# Side-chain changes in a nanobody designed against shikimate kinase

The target is shikimate kinase from a Rhodothermaceae bacterium, an enzyme that phosphorylates shikimate on the route to aromatic amino acids. Its binding site is formed by several helices and neighbouring loops, where charged side chains lie among hydrophobic ones. The binder is a 126-residue nanobody.

Target sequence: MSRVFLTGFMGCGKSVTGALLAARLSVDFIDLDDRIVEMAGCSVEEIFSEQGEQTFRRLETAALQSLPNGIVCALGGGTFMDPENRAWSLNKAEVLYLRVGVPELVRRLRADRTARPLLQDQEGRPLGVAQMENRIRSMLDEREPIYRQAHQTIDVDGDTPENAADRCWEAYRSRNDRR

Starting nanobody: QVQLVESGGGLVQAGGSLRLSCAASGNLGHISELGWYRQTPGSQRELVATIIISRSRGAGNTNYVDSVKGRFTISGDNAKNTVYLQMSSLKPEDTAVYYCNLDEESFVSEFVDRYWGQGTQVTVSS

Modelled complex:
Amino acid sequence: MSRVFLTGFMGCGKSVTGALLAARLSVDFIDLDDRIVEMAGCSVEEIFSEQGEQTFRRLETAALQSLPNGIVCALGGGTFMDPENRAWSLNKAEVLYLRVGVPELVRRLRADRTARPLLQDQEGRPLGVAQMENRIRSMLDEREPIYRQAHQTIDVDGDTPENAADRCWEAYRSRNDRR
Amino acid sequence: QVQLVESGGGLVQAGGSLRLSCAASGNLGHISELGWYRQTPGSQRELVATIIISRSRGAGNTNYVDSVKGRFTISGDNAKNTVYLQMSSLKPEDTAVYYCNLDEESFVSEFVDRYWGQGTQVTVSS
Repeated sequence: MSRVFLTGFMGCGKSVTGALLAARLSVDFIDLDDRIVEMAGCSVEEIFSEQGEQTFRRLETAALQSLPNGIVCALGGGTFMDPENRAWSLNKAEVLYLRVGVPELVRRLRADRTARPLLQDQEGRPLGVAQMENRIRSMLDEREPIYRQAHQTIDVDGDTPENAADRCWEAYRSRNDRR
Repeated sequence: QVQLVESGGGLVQAGGSLRLSCAASGNLGHISELGWYRQTPGSQRELVATIIISRSRGAGNTNYVDSVKGRFTISGDNAKNTVYLQMSSLKPEDTAVYYCNLDEESFVSEFVDRYWGQGTQVTVSS
């Protein structure tokens, strides 16, 4: 078995769904951001804020290309946006795009306690609901054509993580089953 | 590097109008959120209005704080990378320093670069 990559916007559930899919496939699960943290010795936020986006990109590419075969990996929300990372991923893995609608993304991200600068003002306060939705919608509109270059798009809007993992498993099997 | 240049502030009588401008220069990303915030001494900056500017889709959705809806209008000129705040029916409580803000989302990450202008004073006399 080669690699299976999950891509999608923040809040789409890549890590939870990815771990469940890995269990169904009896393989290890890797979160790419965790791999980057291991390599760098500091957090993704620290890398970006202290060393800049270009350094983060180089570490991300190195982490991506160090992944072993026979795993499920959750990519970062922007990993697939980079042309080099996208080309490598499409050549070396089966890439599944987890598609979630904007209303559900907003709901999840508002409920999430994880600090994300994108969803905060300069004082660290959460954006108002309307501003957050406008920002998420605009970003997703720009990214959606790129995400759709994945080998498969899995519409998981409204799914539990378990159902999303089942859909991913069925999609992987249907493309890779022959005889 | 992005730079923001604000203009249009000043002194105006209650009920009057002003138009603020903010021109953004430098390397803009795929999606920029430009807006106006205001601040009085001793308070945090508060949102007034924002507008999304996309390289692919142009000027898009706007957002306003409730206290200015119907009186203020934000608009964009994509060709000049400029946003305007048309302020009408001004009240003494609108007196503040008005700051232009740009939040630029990184297309390849989940981080945002934030830029601020130097501020322009708006004073509404009764």

All structures and effects on binding described here are predicted by computation, and none is measured. Residues are numbered sequentially along each chain, without an antibody numbering scheme.

In the starting model, the nanobody's CDR1 and CDR2 lie against the target helix bearing Gln131, Arg135, Ser138 and Glu142. CDR3 reaches across to target Phe48, Glu53, Met81 and Leu118. Each mutant is compared with the parent sequence, meaning the best design up to that point.

## I52V

The CDR2 change I52V is expected to give a weaker binder. Ile52 packs against target Ser138, and valine, shorter by one carbon, keeps that contact. The smaller side chain may fill the space less well, but the contacts alone do not explain the loss. Isoleucine stays.

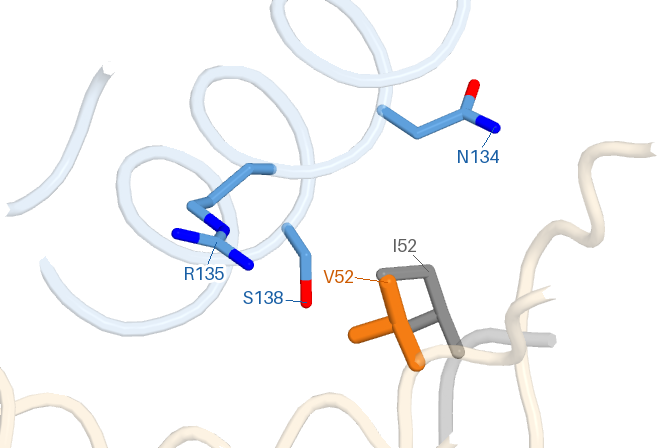
I52V beside target Asn134, Arg135 and Ser138, with the old side chain gray, the new one orange and target residues blue. In every panel, a dashed line is a polar contact in that particular model; a bond that most other predictions lack is treated as absent in the text.

## V108L

With V108L, in CDR3, the ranking is essentially unchanged. Val108 packs against target Glu53, Arg57 and Met81, and its backbone hydrogen-bonds to that arginine. Leucine preserves the bond and most of the packing, exchanging Glu53 for Asp82. A slightly longer aliphatic side chain seems to bring no net benefit, and the parent sequence is kept.

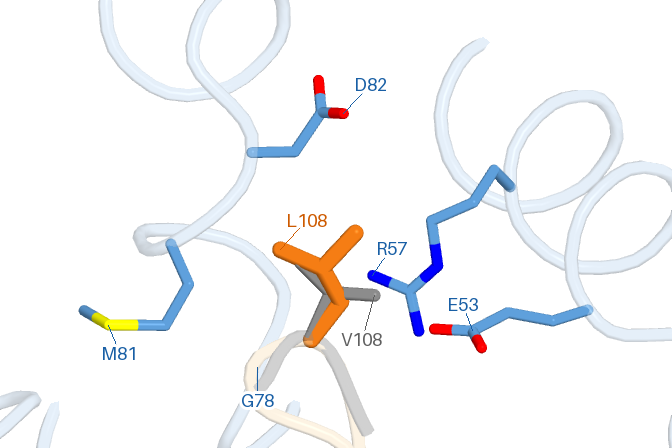
V108L among target Glu53, Arg57, Met81 and Asp82.

## S109R

The S109R mutant ranks about level with the parent sequence. Like serine, arginine at this CDR3 position rests on target Phe48 and makes a backbone hydrogen bond to Arg143. Its charge finds no salt-bridge partner, while binder Phe111 and Val112 lose touch with target Val44 and Pro117, respectively. Serine is retained.

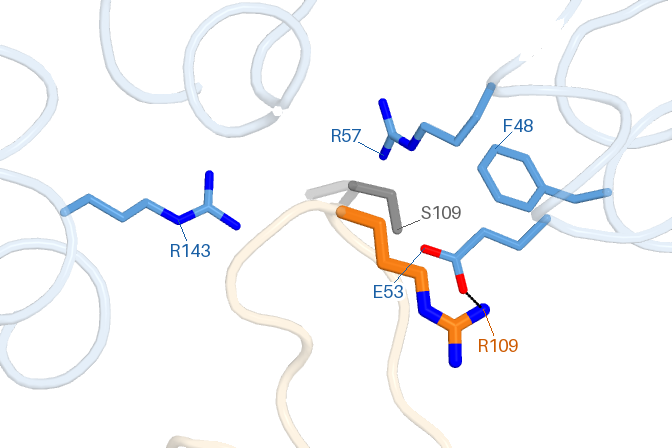
S109R with target Phe48, Glu53, Arg57 and Arg143.

## S54P

S54P underperforms in silico. Ser54, in CDR2, hydrogen-bonds to target Glu142, whereas proline has no donor and makes no lasting contact. Binder Ser56 also loses its bond to Glu142, and some CDR3 packing disappears. Proline probably both removes a partner for the carboxylate and constrains the loop that presents another. The change is dropped.

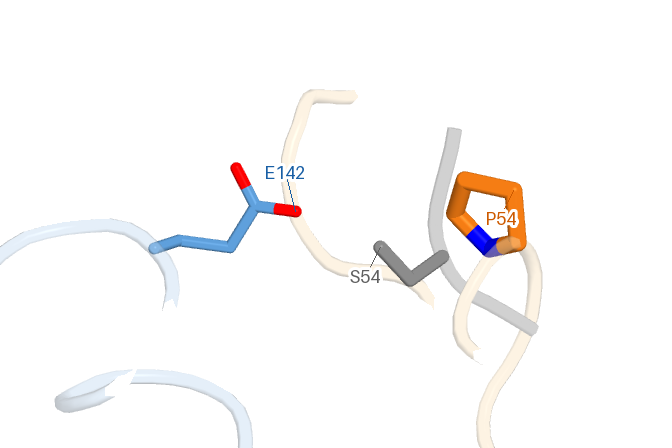
S54P opposite target Glu142.

## V108Y

The V108Y mutant is expected to be a much stronger binder. Tyrosine packs against target Arg57, Met81 and Asp82, although the backbone hydrogen bond to Arg57 is lost. Leucine reached the same residues without benefit, so the advantage plausibly comes from the broad aromatic ring, which suits both a guanidinium group and a methionine.

The surrounding loop also settles differently. Binder Ser109 gains a hydrogen bond to target Glu53 and packs on Phe56. Binder Phe111 moves from target Val44 and Glu45 to Glu53, and binder Val112 leaves Pro117. This rearrangement may account for part of the gain. V108Y becomes the parent sequence.

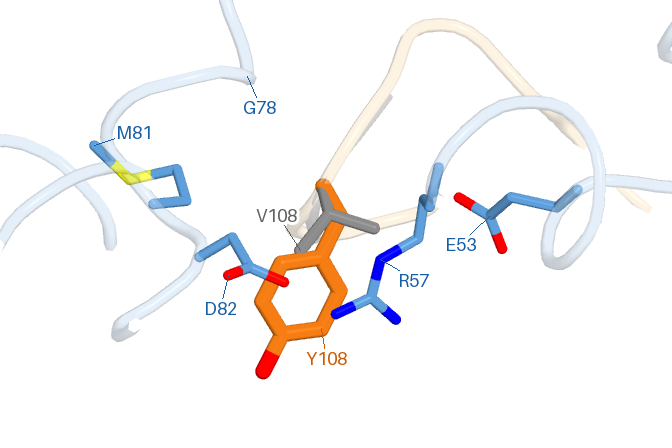
V108Y among target Glu53, Arg57, Met81 and Asp82.

## S56N

S56N makes no appreciable difference to predicted affinity. Asparagine preserves the hydrogen bond that Ser56 makes from CDR2 to target Glu142, and adds some packing against it. Either small polar side chain apparently satisfies the carboxylate, so the parent sequence keeps its serine.

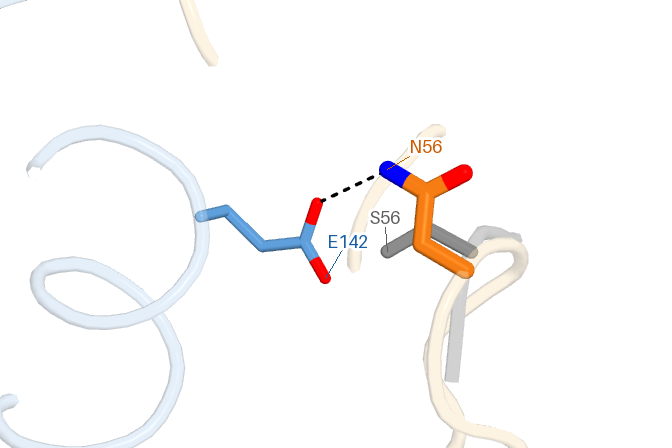
S56N next to target Glu142.

## I52F

Introducing I52F makes the design rank worse. In the current parent sequence, Ile52 touches target Asn134 and Ser138, and phenylalanine extends this to Arg135. Binder Asn61 gains a hydrogen bond to Ser138 and binder Glu105 gains packing on Met139, but binder Glu33 no longer packs on Gln131.

Added contacts evidently do not guarantee a better design. Since valine also underperforms, a reasonable inference is that isoleucine's size and shape fit this surface closely. It is again retained.

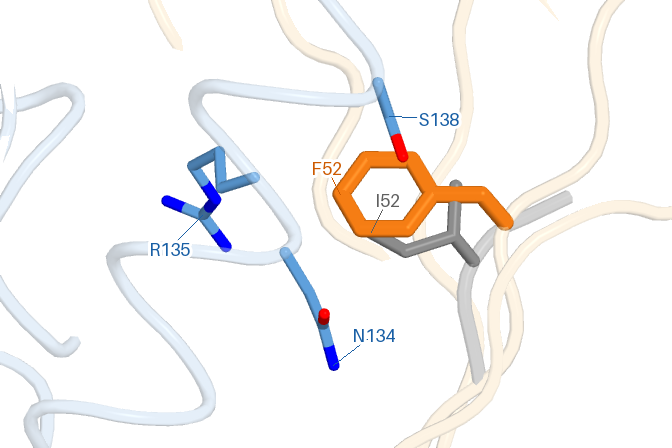
I52F against target Asn134, Arg135 and Ser138.

## S106R

The CDR3 mutant S106R performs much like the parent sequence in silico. Ser106 hydrogen-bonds to target Glu53 and, through its backbone, to Arg143. Arginine makes no persistent contact, despite the nearby acid.

Other residues may compensate: binder Glu105 forms a salt bridge with target Arg143, Tyr108 packs against the same arginine, and Phe107 reaches target Glu53. A few contacts along the Arg135 helix are lost in return. The change is not carried forward.

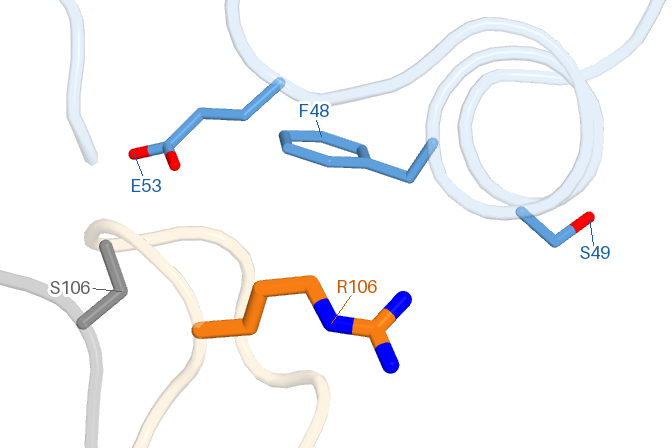
S106R near target Phe48, Ser49 and Glu53.

## F111R

F111R is expected to reduce affinity. Phe111, in CDR3, packs against target Phe48 and Glu53. Arginine keeps only the Phe48 contact and forms no salt bridge with the glutamate. Binder Ser109 also loses its hydrogen bond to Glu53 and its packing on Phe56, and small gains elsewhere do not make up the difference. A rigid ring probably supports this part of the loop better than a flexible, charged chain. Phenylalanine stays.

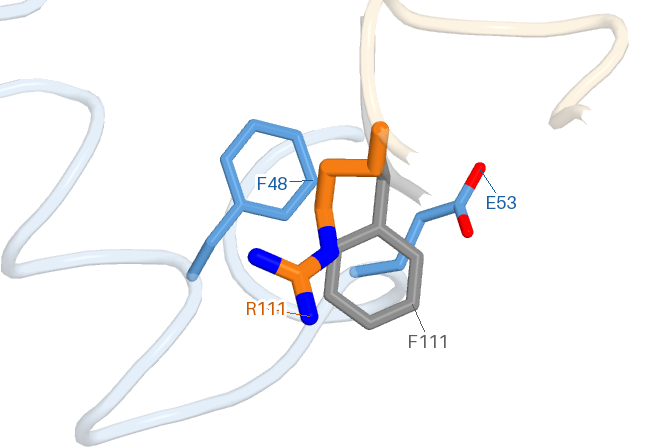
F111R beside target Phe48 and Glu53.

## E105D

The E105D mutant ranks worse than the parent sequence. Glu105, in CDR3, packs against target Leu118 and Arg135 and forms a salt bridge with the latter. The shorter aspartate gives up these contacts, instead touching Met139 and pairing with Arg143. Binder Ser109 again loses target Glu53 and Phe56, while binder Phe111 returns to Val44 and Glu45.

The charge is conserved, which suggests that the missing methylene matters, through either reach or nonpolar surface. The mutant is set aside.

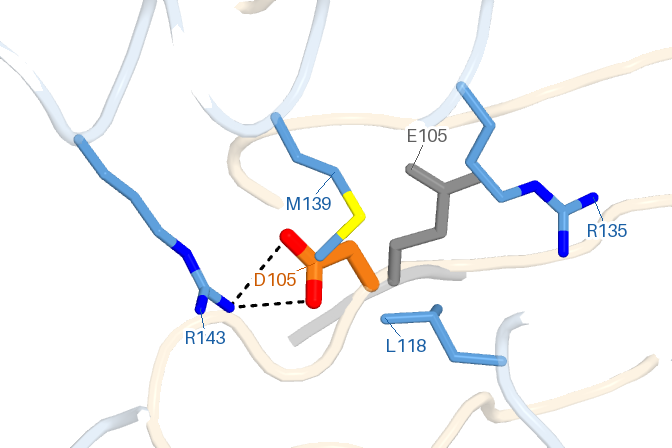
E105D among target Leu118, Arg135, Met139 and Arg143.

## F111Y

For F111Y, predicted affinity is about the same. Tyrosine packs against target Phe48 and Glu53 just as phenylalanine does, and its hydroxyl finds no hydrogen-bond partner on the target. Together with the arginine result, this points to the ring as the useful feature. The parent sequence is unchanged.

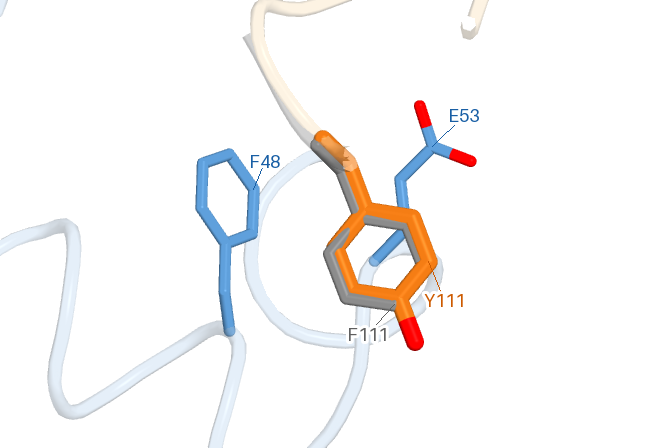
F111Y beside target Phe48 and Glu53.

## R57H

R57H neither outperforms nor underperforms the parent sequence in silico. The binder's Arg57, in CDR2, packs on target Asp141, hydrogen-bonds to its backbone and forms a salt bridge with Glu142. Histidine only grazes these acids, although binder Ser56 gains a backbone hydrogen bond to Glu142.

The arginine's interactions seem to contribute little overall, perhaps because water competes well for these charged groups. With no gain from histidine, arginine remains.

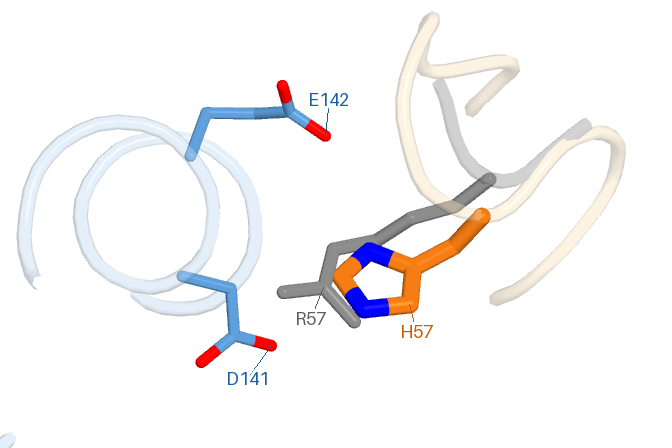
R57H facing target Asp141 and Glu142.

## E105L

E105L is expected to enhance affinity. Leucine cannot make the glutamate's salt bridge to target Arg135, but it keeps the packing on Leu118 and Arg135 and adds Met139. Binder Glu33 and Ile52 now also pack on Arg135. Farther away, binder Arg57 shifts its salt bridge from target Glu142 to Asp141 and loses its hydrogen bond to the Asp141 backbone.

A leucine, a methionine and the aliphatic stem of an arginine make a largely nonpolar environment. This would explain why leucine ranks above glutamate, and aspartate below it. Target Arg135 also still has acidic partners in binder Glu33 and Asp103. The change joins V108Y in the parent sequence.

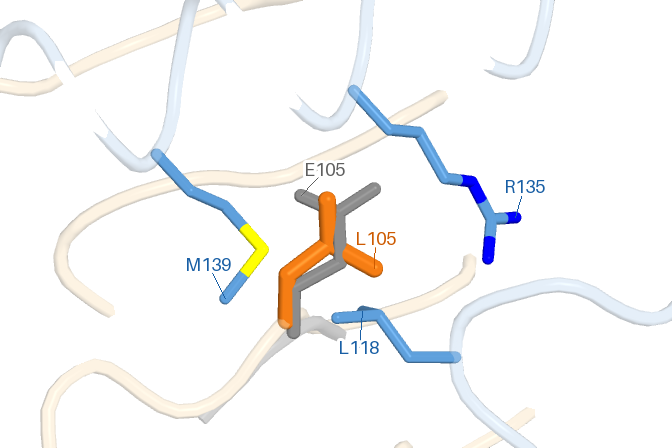
E105L among target Leu118, Arg135 and Met139.

## R57N

The R57N mutant ranks on a par with the new parent sequence. Asparagine gives up the binder arginine's packing and salt bridge with target Asp141, making only glancing contact with Asp141 and Glu142. Binder Ser54 gains some packing on Glu142. As with histidine, the positive charge appears dispensable, but replacing it offers nothing and the change is not kept.

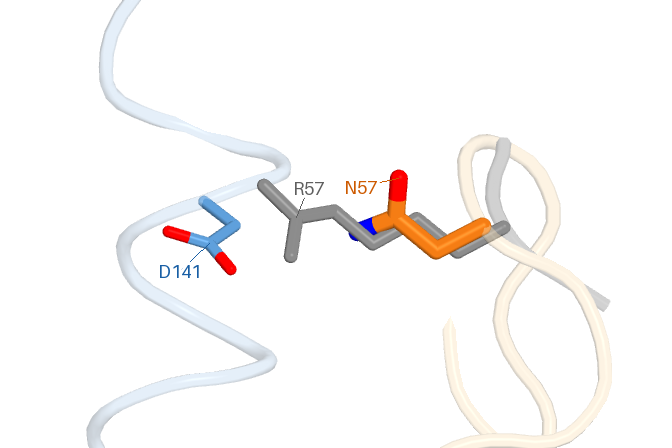
R57N facing target Asp141.

## F111Y alongside Leu105

Made in the parent sequence containing Leu105, F111Y again leaves the ranking about where it was. Either ring packs on target Phe48 and Glu53. Binder Asp103 loses its packing on target Arg135, without evident cost. Phenylalanine is retained.

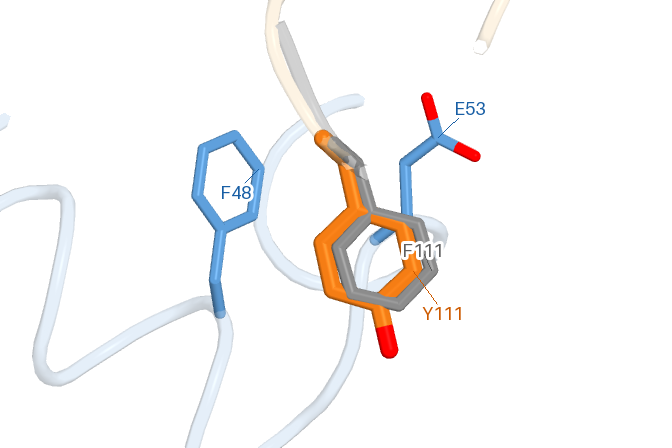
F111Y in the Leu105 background, with target Phe48 and Glu53.

## The resulting design

The best design is E105L/V108Y. It ranks far better than the starting nanobody, with V108Y providing the larger step, and its interface is predicted with confidence.

Final nanobody: QVQLVESGGGLVQAGGSLRLSCAASGNLGHISELGWYRQTPGSQRELVATIIISRSRGAGNTNYVDSVKGRFTISGDNAKNTVYLQMSSLKPEDTAVYYCNLDELSFYSEFVDRYWGQGTQVTVSS

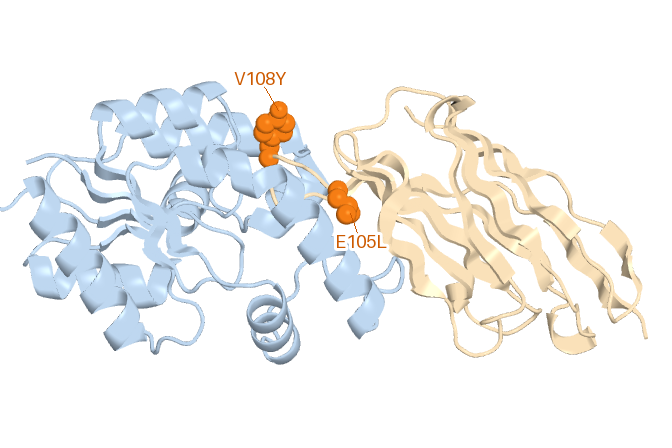
The final complex, with the target pale blue, the binder pale orange and the changed side chains Leu105 and Tyr108 as orange spheres.

## What this target wants from a binder

The predictions favor a CDR3 that supplies well-placed aromatic and nonpolar surface. Binder position 108 does best with tyrosine against target Arg57, Met81 and Asp82. Position 105 prefers leucine to an acid between target Leu118, Arg135 and Met139. Position 111 needs a ring, either phenylalanine or tyrosine, against target Phe48 and Glu53.

In CDR2, the models favor isoleucine at 52 and small hydrogen-bond donors facing target Glu142, namely serine at 54 and serine or asparagine at 56. Binder positions 57, 106 and 109 tolerate the changes tried. Binder Glu33 and Asp103 pair with target Arg135, and Phe107 packs on Met81, but their importance is untested.

The changes to avoid, by these predictions, are proline at 54, valine or phenylalanine at 52, aspartate at 105 and arginine at 111. Although the site is rich in charge, no newly introduced arginine improves the ranking, and both computed gains come from uncharged side chains that pack against it.